# Nanobody design against the UPF0235 protein DRG39_03275

The target is DRG39_03275, a UPF0235 family protein from a Deltaproteobacteria bacterium, and the binder is a 125-residue nanobody.

Target sequence: MALLRVRVIPKASKQQIIREGDRVKIKLVSPPQDGRANKELKQLLSKRLKIPKSNIKIVSGEHFREKNISIHGLSLEEILERLG

Starting nanobody: QVQLVESGGGSVQAGGSLRLSCAASGSTSSIEVLGWFRQAPGKEREGVAALLRNVFLTYYADSVKGRFTVSLDNAKNTVYLQMNSLKPEDTALYYCAAASSLKGNARSPSHWKYWGQGTQVTVSA

Predicted structure:
Amino acid sequence: MALLRVRVIPKASKQQIIREGDRVKIKLVSPPQDGRANKELKQLLSKRLKIPKSNIKIVSGEHFREKNISIHGLSLEEILERLG
Amino acid sequence: QVQLVESGGGSVQAGGSLRLSCAASGSTSSIEVLGWFRQAPGKEREGVAALLRNVFLTYYADSVKGRFTVSLDNAKNTVYLQMNSLKPEDTALYYCAAASSLKGNARSPSHWKYWGQGTQVTVSA
Repeated sequence: MALLRVRVIPKASKQQIIREGDRVKIKLVSPPQDGRANKELKQLLSKRLKIPKSNIKIVSGEHFREKNISIHGLSLEEILERLG
Repeated sequence: QVQLVESGGGSVQAGGSLRLSCAASGSTSSIEVLGWFRQAPGKEREGVAALLRNVFLTYYADSVKGRFTVSLDNAKNTVYLQMNSLKPEDTALYYCAAASSLKGNARSPSHWKYWGQGTQVTVSA
């Protein structure tokens, strides 16, 4: 199991994944309310990493912009390559 | 050359906690991955936890997830392993390891270039 530390920026003009220091900044279009940004986050990561959404879980920070994301089914090297 | 020096091992009762430290020195600028392996008596050495130097991506073995936390102080080139809710099956010799890149997976020792001498962790029932 791998853990990815992210900082989420909701209500952005476009989706974007930016490697910034000790975390990955992820810009999402959805608003943060009603879990919409969290749903978009999982969809974006599933598409980028080419793994099922069921292999991606928010394990901490569900209601905060800084989150830890668990990822199953990929090595650290594969995750780094696919995040670009 | 990279040198790894471990500390923090010891004996603890089940349910207890220990914190291991590993100071890295030498030509550390080429190191991209740091981590911890363990070897129990009669078993193969196995990956326990690892992180990238930038700390945004970490690995945990399924047997330790939720109980162990790996972290890095980049200024000190020191990697830590916080071990909580320890169980007798966590008893092992724990090794710090480092690599310039991670080819393959973090569970296998074969791609890790630098190793510490190991520190014993013993968990009593």

The site comprises the target's first strand (Met1 to Arg5), a strand-and-loop segment (Arg19 to Val24) and a helix carrying Leu76, Glu77, Ile79 and Leu80. The nanobody meets it with CDR2, neighbouring framework residues and part of CDR3. Numbering runs sequentially along each chain rather than following an antibody scheme.

All structures and binding outcomes here are computed predictions, and none has been measured. Each mutant is made from, and compared with, the template, meaning the best design so far.

## Asn54Ser/Asn105Ser

This mutant outperforms the starting nanobody in silico and becomes the template. Position 54 in CDR2 only grazes target Gly21 and Asp22 with either side chain, and position 105 in CDR3 has no lasting contact before or after. Binder Leu102 gains packing against target Glu77, but the mutated residues' own contacts do not explain the improvement.

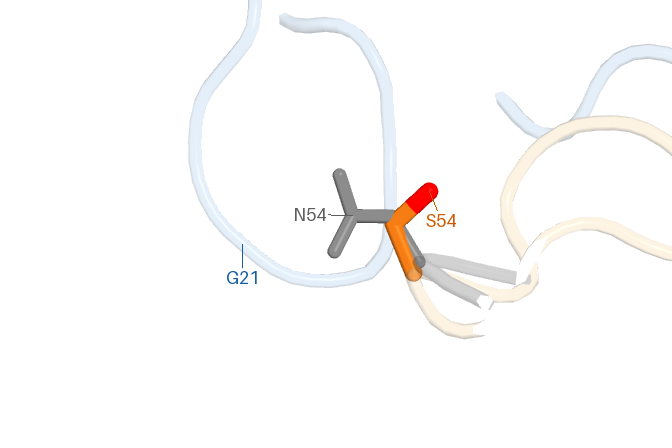
Asn54Ser near target Gly21, with the old side chain gray, the new one orange and target residues blue. Here and below, any dashes link polar atoms that lie close in one sampled model; only those that persist from model to model count as bonds in the text.

## Phe56Tyr/Tyr59Phe/Leu102Phe

Computed binding drops sharply. In the template, Phe56 of CDR2 rests against target Leu4, Arg23, Val24 and Leu80, while Tyr59 (CDR2) and Leu102 (CDR3) both touch target Leu76. The mutant cannot be placed reliably on the target. A hydroxyl added in a largely nonpolar patch or extra bulk against the helix could be responsible, but the three mutations cannot be separated.

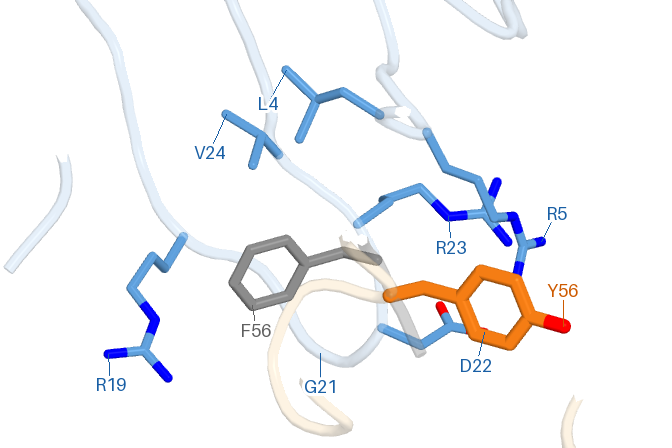
Phe56Tyr with target Leu4, Arg5 and Arg19 to Val24 nearby.

## Val55Tyr/Thr58Leu/Leu102Tyr

The mutant underperforms badly in silico. Before mutation, Val55 of CDR2 leans on target Asp22, Thr58 forms a backbone hydrogen bond with target Leu3, and Leu102 meets target Leu76 and Glu77. No dependable bound model emerges afterwards. All three replacements are larger, so crowding is a plausible cause.

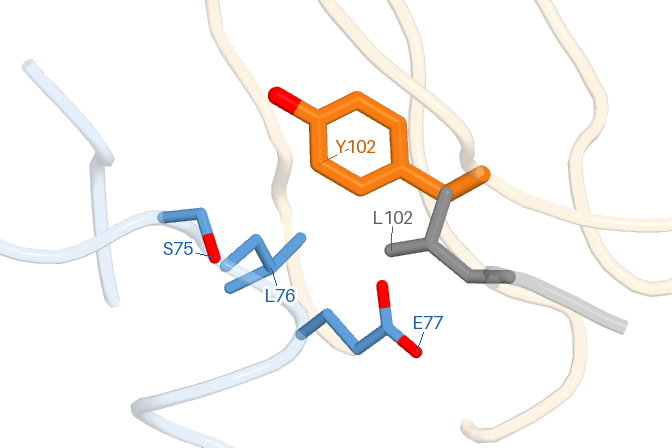
Leu102Tyr beside target Ser75, Leu76 and Glu77.

## Val55Ile/Thr58Glu

Here computed binding goes down. Glu58 keeps the backbone bond to target Leu3, but Ile55 trades target Asp22 for Arg19 and Val24, and binder Ser54 gains a hydrogen bond to target Arg19. Meanwhile, binder Phe56 leaves target Leu4, Val24 and Leu80 and settles against Arg5. The new contacts apparently fail to repay the loss of nonpolar packing around the ring.

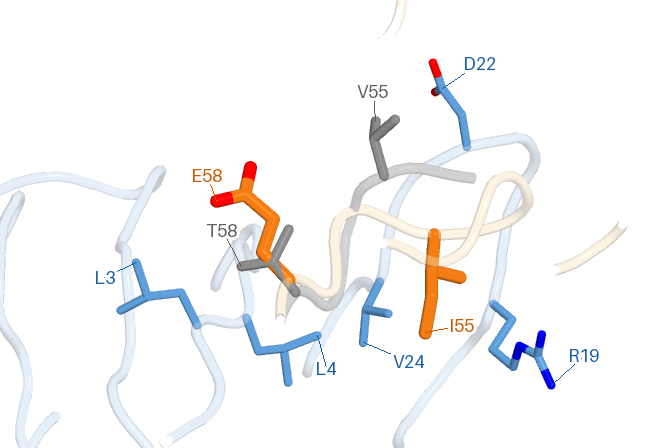
Val55Ile/Thr58Glu near target Leu3, Leu4, Arg19, Asp22 and Val24, with the old binder laid onto the new pose.

## Val55Thr/Gly104Asp

This pair falls far behind the template in silico. Val55 normally contacts target Asp22, and Gly104 of CDR3 uses its backbone to hydrogen-bond with target Glu77. The mutant's placement is uncertain. Aspartate would put a negative charge near that glutamate and restrict a flexible backbone, although Val55Thr may also contribute.

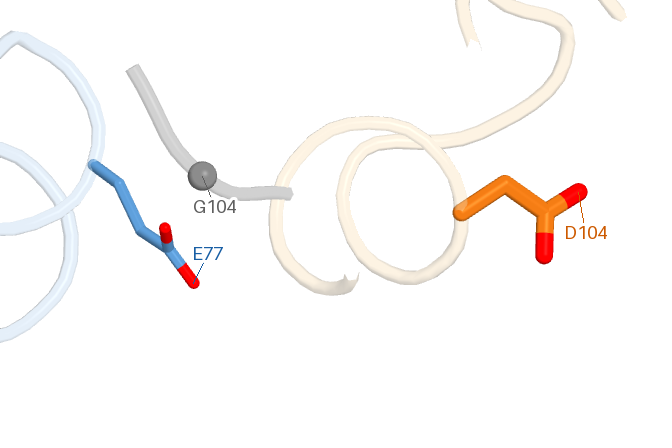
Gly104Asp near target Glu77, with the mutant laid onto the earlier design's pose.

## Phe56Asn

A large fall in computed binding follows this single mutation. Phe56 supplies both side-chain packing and a backbone hydrogen bond to target Arg5, and with asparagine no credible complex is predicted. A small polar amide is probably a poor substitute for a ring lying against leucine and valine side chains.

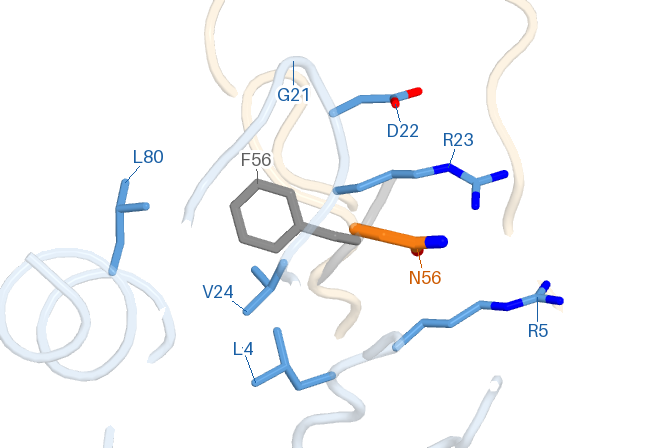
Phe56Asn among target Leu4, Arg5, Gly21 to Val24 and Leu80.

## Val55Lys/Tyr59Val/Gly104His

The mutant underperforms in silico. The original residues contact target Asp22, Leu76 and Glu77, respectively, and the new ones yield no trustworthy arrangement. Lysine might be expected to suit a neighbouring aspartate, but any benefit is hidden in a mutant that also removes the ring at 59 and the glycine at 104.

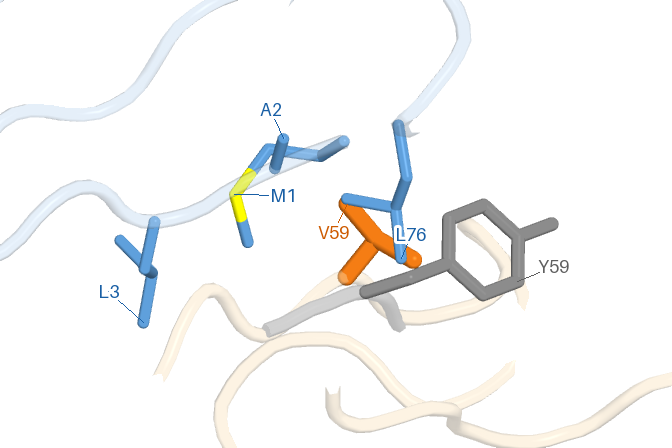
Tyr59Val near target Met1, Ala2, Leu3 and Leu76, with the mutant laid onto the earlier design's pose.

## Phe56Leu

With leucine at 56, computed binding goes down. The backbone bond to target Arg5 survives, but the side chain touches target Asp22 instead of Leu4, Arg23, Val24 and Leu80. Binder Val55 also loses target Asp22, and binder Leu102 loses target Glu77. Hydrophobicity alone seems insufficient here, since leucine lacks the ring's reach and flat face.

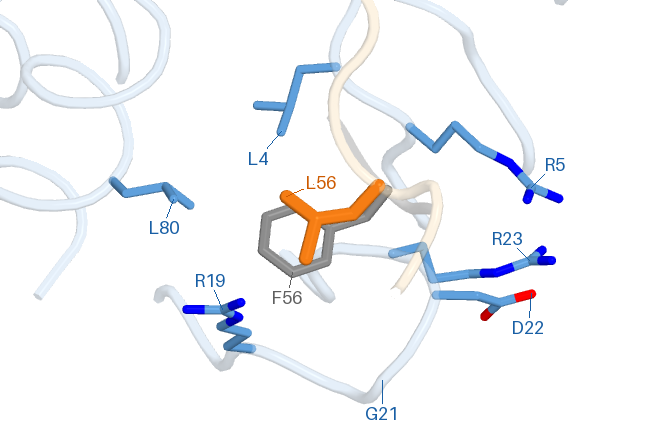
Phe56Leu with target Leu4, Arg5, Arg19, Asp22, Arg23 and Leu80.

## Leu102Val

This mutant outperforms the template in silico by a wide margin and replaces it. Valine keeps leucine's contacts with target Leu76 and Glu77 and adds Leu80. Its shorter, beta-branched side chain may let CDR3 fit more snugly against the helix. Because the mutation comes alone, the gain can be assigned to it.

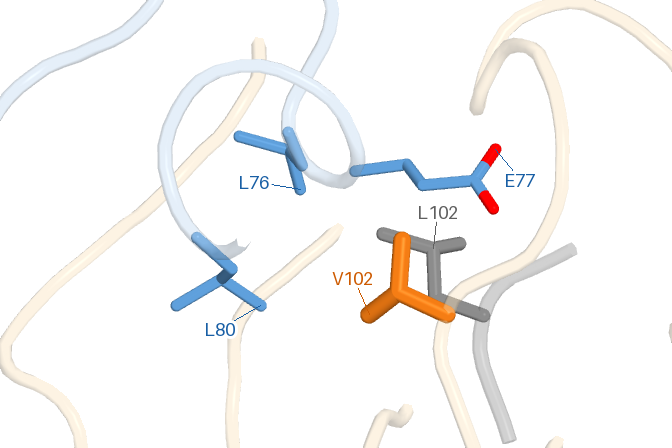
Leu102Val against target Leu76, Glu77 and Leu80.

## Val55Ile/Phe56Thr/Lys103Arg

Computed binding goes down steeply. Thr56 holds the backbone bond to target Arg5 and packs on that residue, giving up the phenylalanine's other contacts. Ile55 moves from target Asp22 to Val24 and Leu80, but apparently cannot stand in for the ring. Position 103 in CDR3 only brushes target Glu77, whether lysine or arginine.

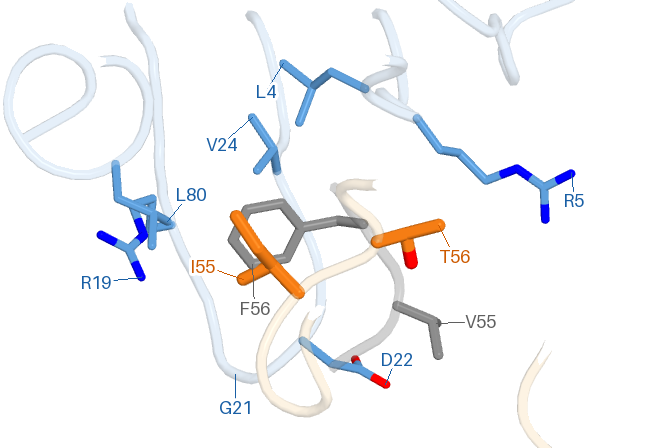
Phe56Thr and Val55Ile near target Leu4, Arg5, Asp22, Val24 and Leu80.

## Phe56Val/Thr58Ser/Ala106Lys

In silico, this combination underperforms. Val56 makes backbone bonds to target Arg5 and Asp22, but its packing shrinks to Arg5. Ser58 preserves the bond to target Leu3, and Lys106 in CDR3 packs on target Leu76, which alanine hardly reached. Binder Tyr59 gains target Met1, while binder Val55 and Leu57 lose target Asp22 and Leu80, respectively. The missing ring probably outweighs the additions.

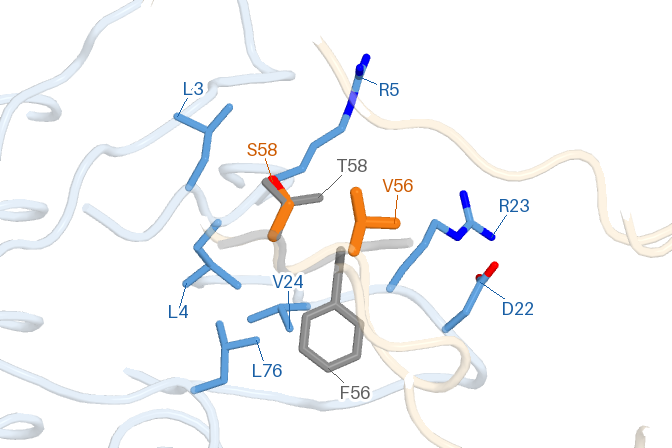
Phe56Val and Thr58Ser near target Leu3, Leu4, Arg5, Asp22 and Val24.

## Phe56Tyr/Leu57Tyr/Thr58Ile

The result is a severe loss of computed binding. These consecutive CDR2 positions pair with the target's first strand, and between Phe56 and Thr58, Leu57 nestles against target Leu4, Leu76, Ile79 and Leu80. The mutant has no well-defined binding mode. Tyrosine may be too large and polar for the leucine's niche, though no single mutation is isolated.

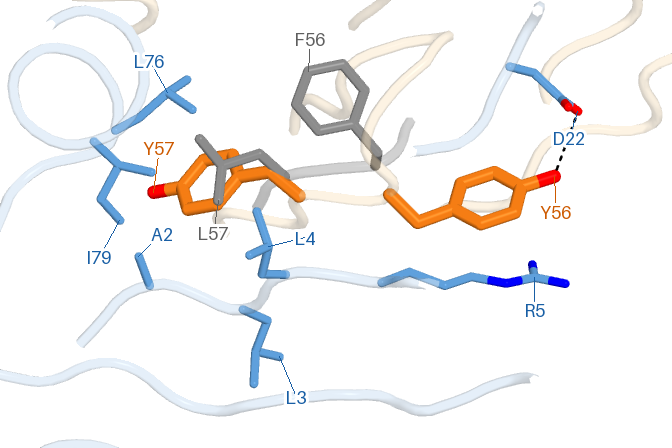
Phe56Tyr and Leu57Tyr near target Ala2 to Arg5, Asp22, Leu76 and Ile79.

## Phe56Val

On its own, this mutation greatly underperforms in silico. Val56 retains the backbone bond to target Arg5 and packs only there, and binder Val55 loses target Asp22. Valine seems too short to cover the nonpolar patch. The milder loss in Phe56Val/Thr58Ser/Ala106Lys suggests that one or both of the other mutations partly compensates.

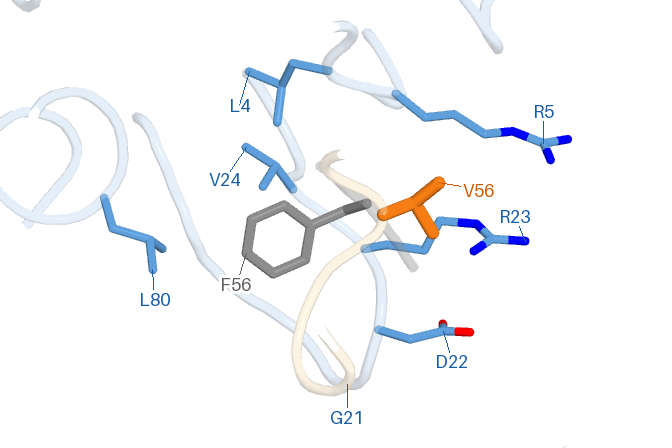
Phe56Val among target Leu4, Arg5, Gly21 to Val24 and Leu80.

## Phe56Thr

Threonine sends computed binding far down. It packs on target Arg5, keeps the backbone bond there and adds hydrogen bonds to the backbone of target Asp22. However, the ring's packing disappears, as does the contact between binder Val55 and target Asp22. Extra hydrogen bonds appear to be poor payment for lost nonpolar burial.

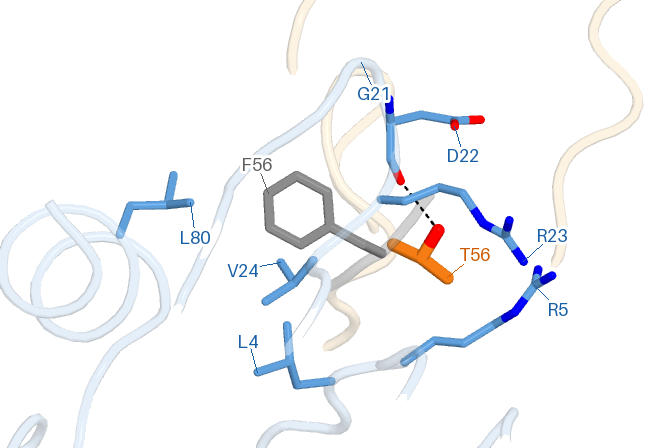
Phe56Thr among target Leu4, Arg5, Gly21 to Val24 and Leu80.

## Leu52Asn/Phe56Trp/Tyr59Phe

Computed binding is essentially unchanged, so the template stays. Trp56 keeps the phenylalanine's contacts and extends to target Arg19 and Leu83. Asn52 in CDR2 still touches target Leu80, Phe59 adds target Met1 and Ala2 to Leu76, and binder Val33 gains target Leu76.

Against this, binder Tyr60 loses packing on target Met1, Val102 loses target Leu76, and Gly104 loses its bond to target Glu77. A larger aromatic seems to fit at 56, with gains and losses across the mutant perhaps cancelling.

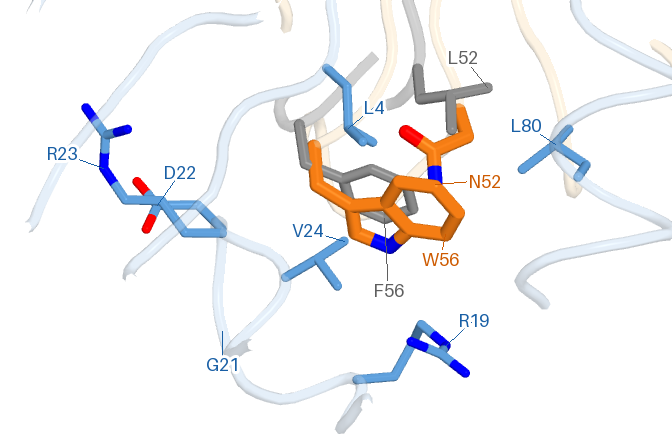
Phe56Trp and Leu52Asn near target Leu4, Arg19, Arg23, Val24 and Leu80.

## Phe56Thr/Lys103Arg

This mutant heavily underperforms in silico. Thr56 hydrogen-bonds to the backbone of target Arg5 but makes none of the ring's packing contacts, and binder Val55 loses target Asp22. Arg103, like lysine, scarcely meets target Glu77. Since Phe56Thr alone also does very poorly, it is the likely cause.

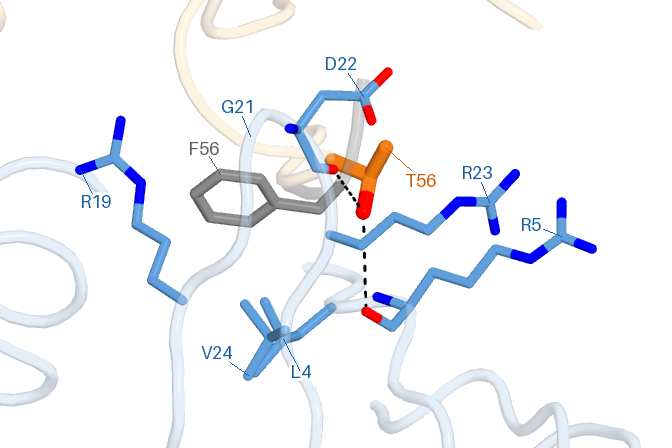
Phe56Thr with target Leu4, Arg5, Arg19 and Gly21 to Val24.

## Thr58Ser/Ser101Lys/Lys103Arg

Computed binding goes up, and all three mutations enter the template. Ser58 maintains the backbone bond to target Leu3, position 101 in CDR3 has no persistent contact as serine or lysine, and Arg103 stays at the fringe of target Glu77. The contacts do not account for the gain. Added positive charge on a loop near a glutamate might help, but no mutation can be credited individually.

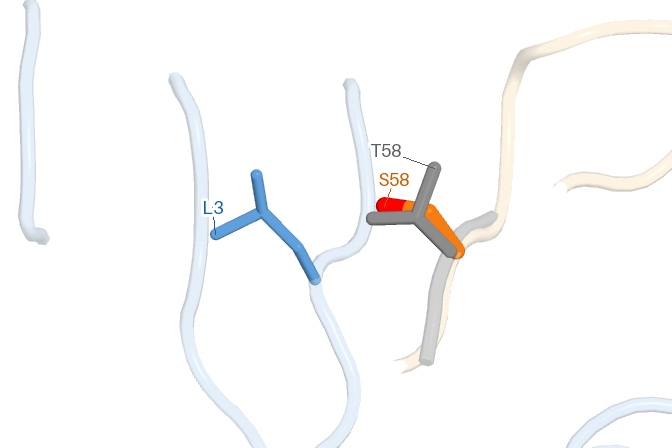
Thr58Ser beside target Leu3.

## Ser54Asp/Gly104Thr/Ser105Arg

The mutant underperforms in silico by a large margin. Asp54 skims target Arg19 as well as Gly21 and Asp22, and position 105 remains out of steady contact. Thr104 loses the glycine's backbone bond to target Glu77 and only grazes target Glu81.

Elsewhere, binder Phe56 exchanges target Leu80 for Asp22, Tyr59 gains target Ala2, Val55 loses target Asp22, and Val102 loses target Leu76. The grip on the helix appears to loosen, perhaps because threonine cannot adopt the glycine's backbone shape.

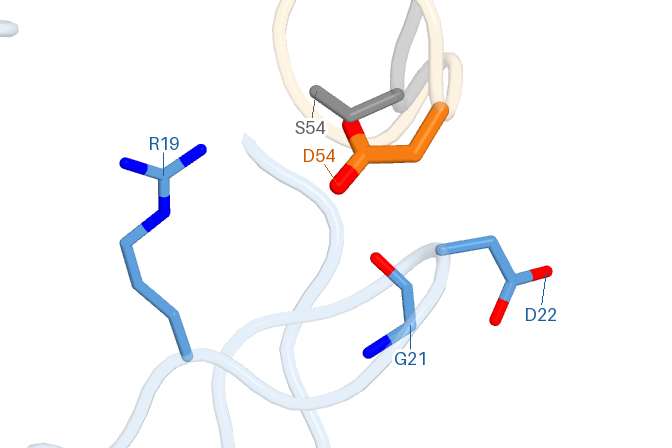
Ser54Asp near target Arg19, Gly21 and Asp22.

## The final design

The best design carries Asn54Ser/Thr58Ser/Ser101Lys/Leu102Val/Lys103Arg/Asn105Ser. It far outperforms the starting nanobody in silico, and its interface is predicted with confidence.

Final nanobody: QVQLVESGGGSVQAGGSLRLSCAASGSTSSIEVLGWFRQAPGKEREGVAALLRSVFLSYYADSVKGRFTVSLDNAKNTVYLQMNSLKPEDTALYYCAAASKVRGSARSPSHWKYWGQGTQVTVSA

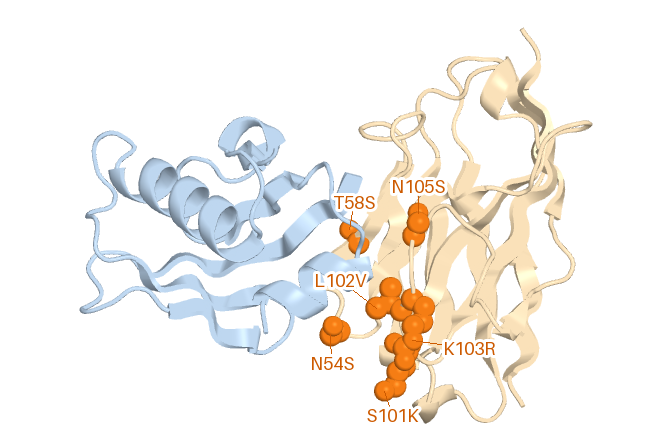
The final complex, with the target pale blue, the binder pale orange and side chains that differ from the start as orange spheres.

## What this target wants from a binder

The predictions favor a binder that pairs with the target's first strand and covers the adjacent nonpolar surface. Binder positions 56, 58 and 60 make backbone bonds to target Arg5, Leu3 and Met1, respectively, with framework Tyr60 and Lys65 also packing on Met1. Small serine or threonine suits position 58.

Position 56 calls for a nonpolar aromatic ring against target Leu4, Arg23, Val24 and Leu80. Phenylalanine serves, and tryptophan appears tolerated in combination, whereas leucine, valine, threonine and asparagine each lower computed binding. Tyrosine fares poorly, though only alongside other mutations. Beside the ring, the models keep valine at 55 against target Asp22 and leucine at 57 between strand and helix.

On the helix, the predictions favor compact valine at 102. Binder Leu52 covers target Leu80, an aromatic at 59 covers target Leu76, and Gly104 bonds to target Glu77. Bulky aromatics at 57 or 102 and replacements for Gly104 occur only in losing combinations, so they are best avoided, with the caveat that none is tested alone. Above all, the models disfavor giving up the ring's nonpolar packing for extra hydrogen bonds.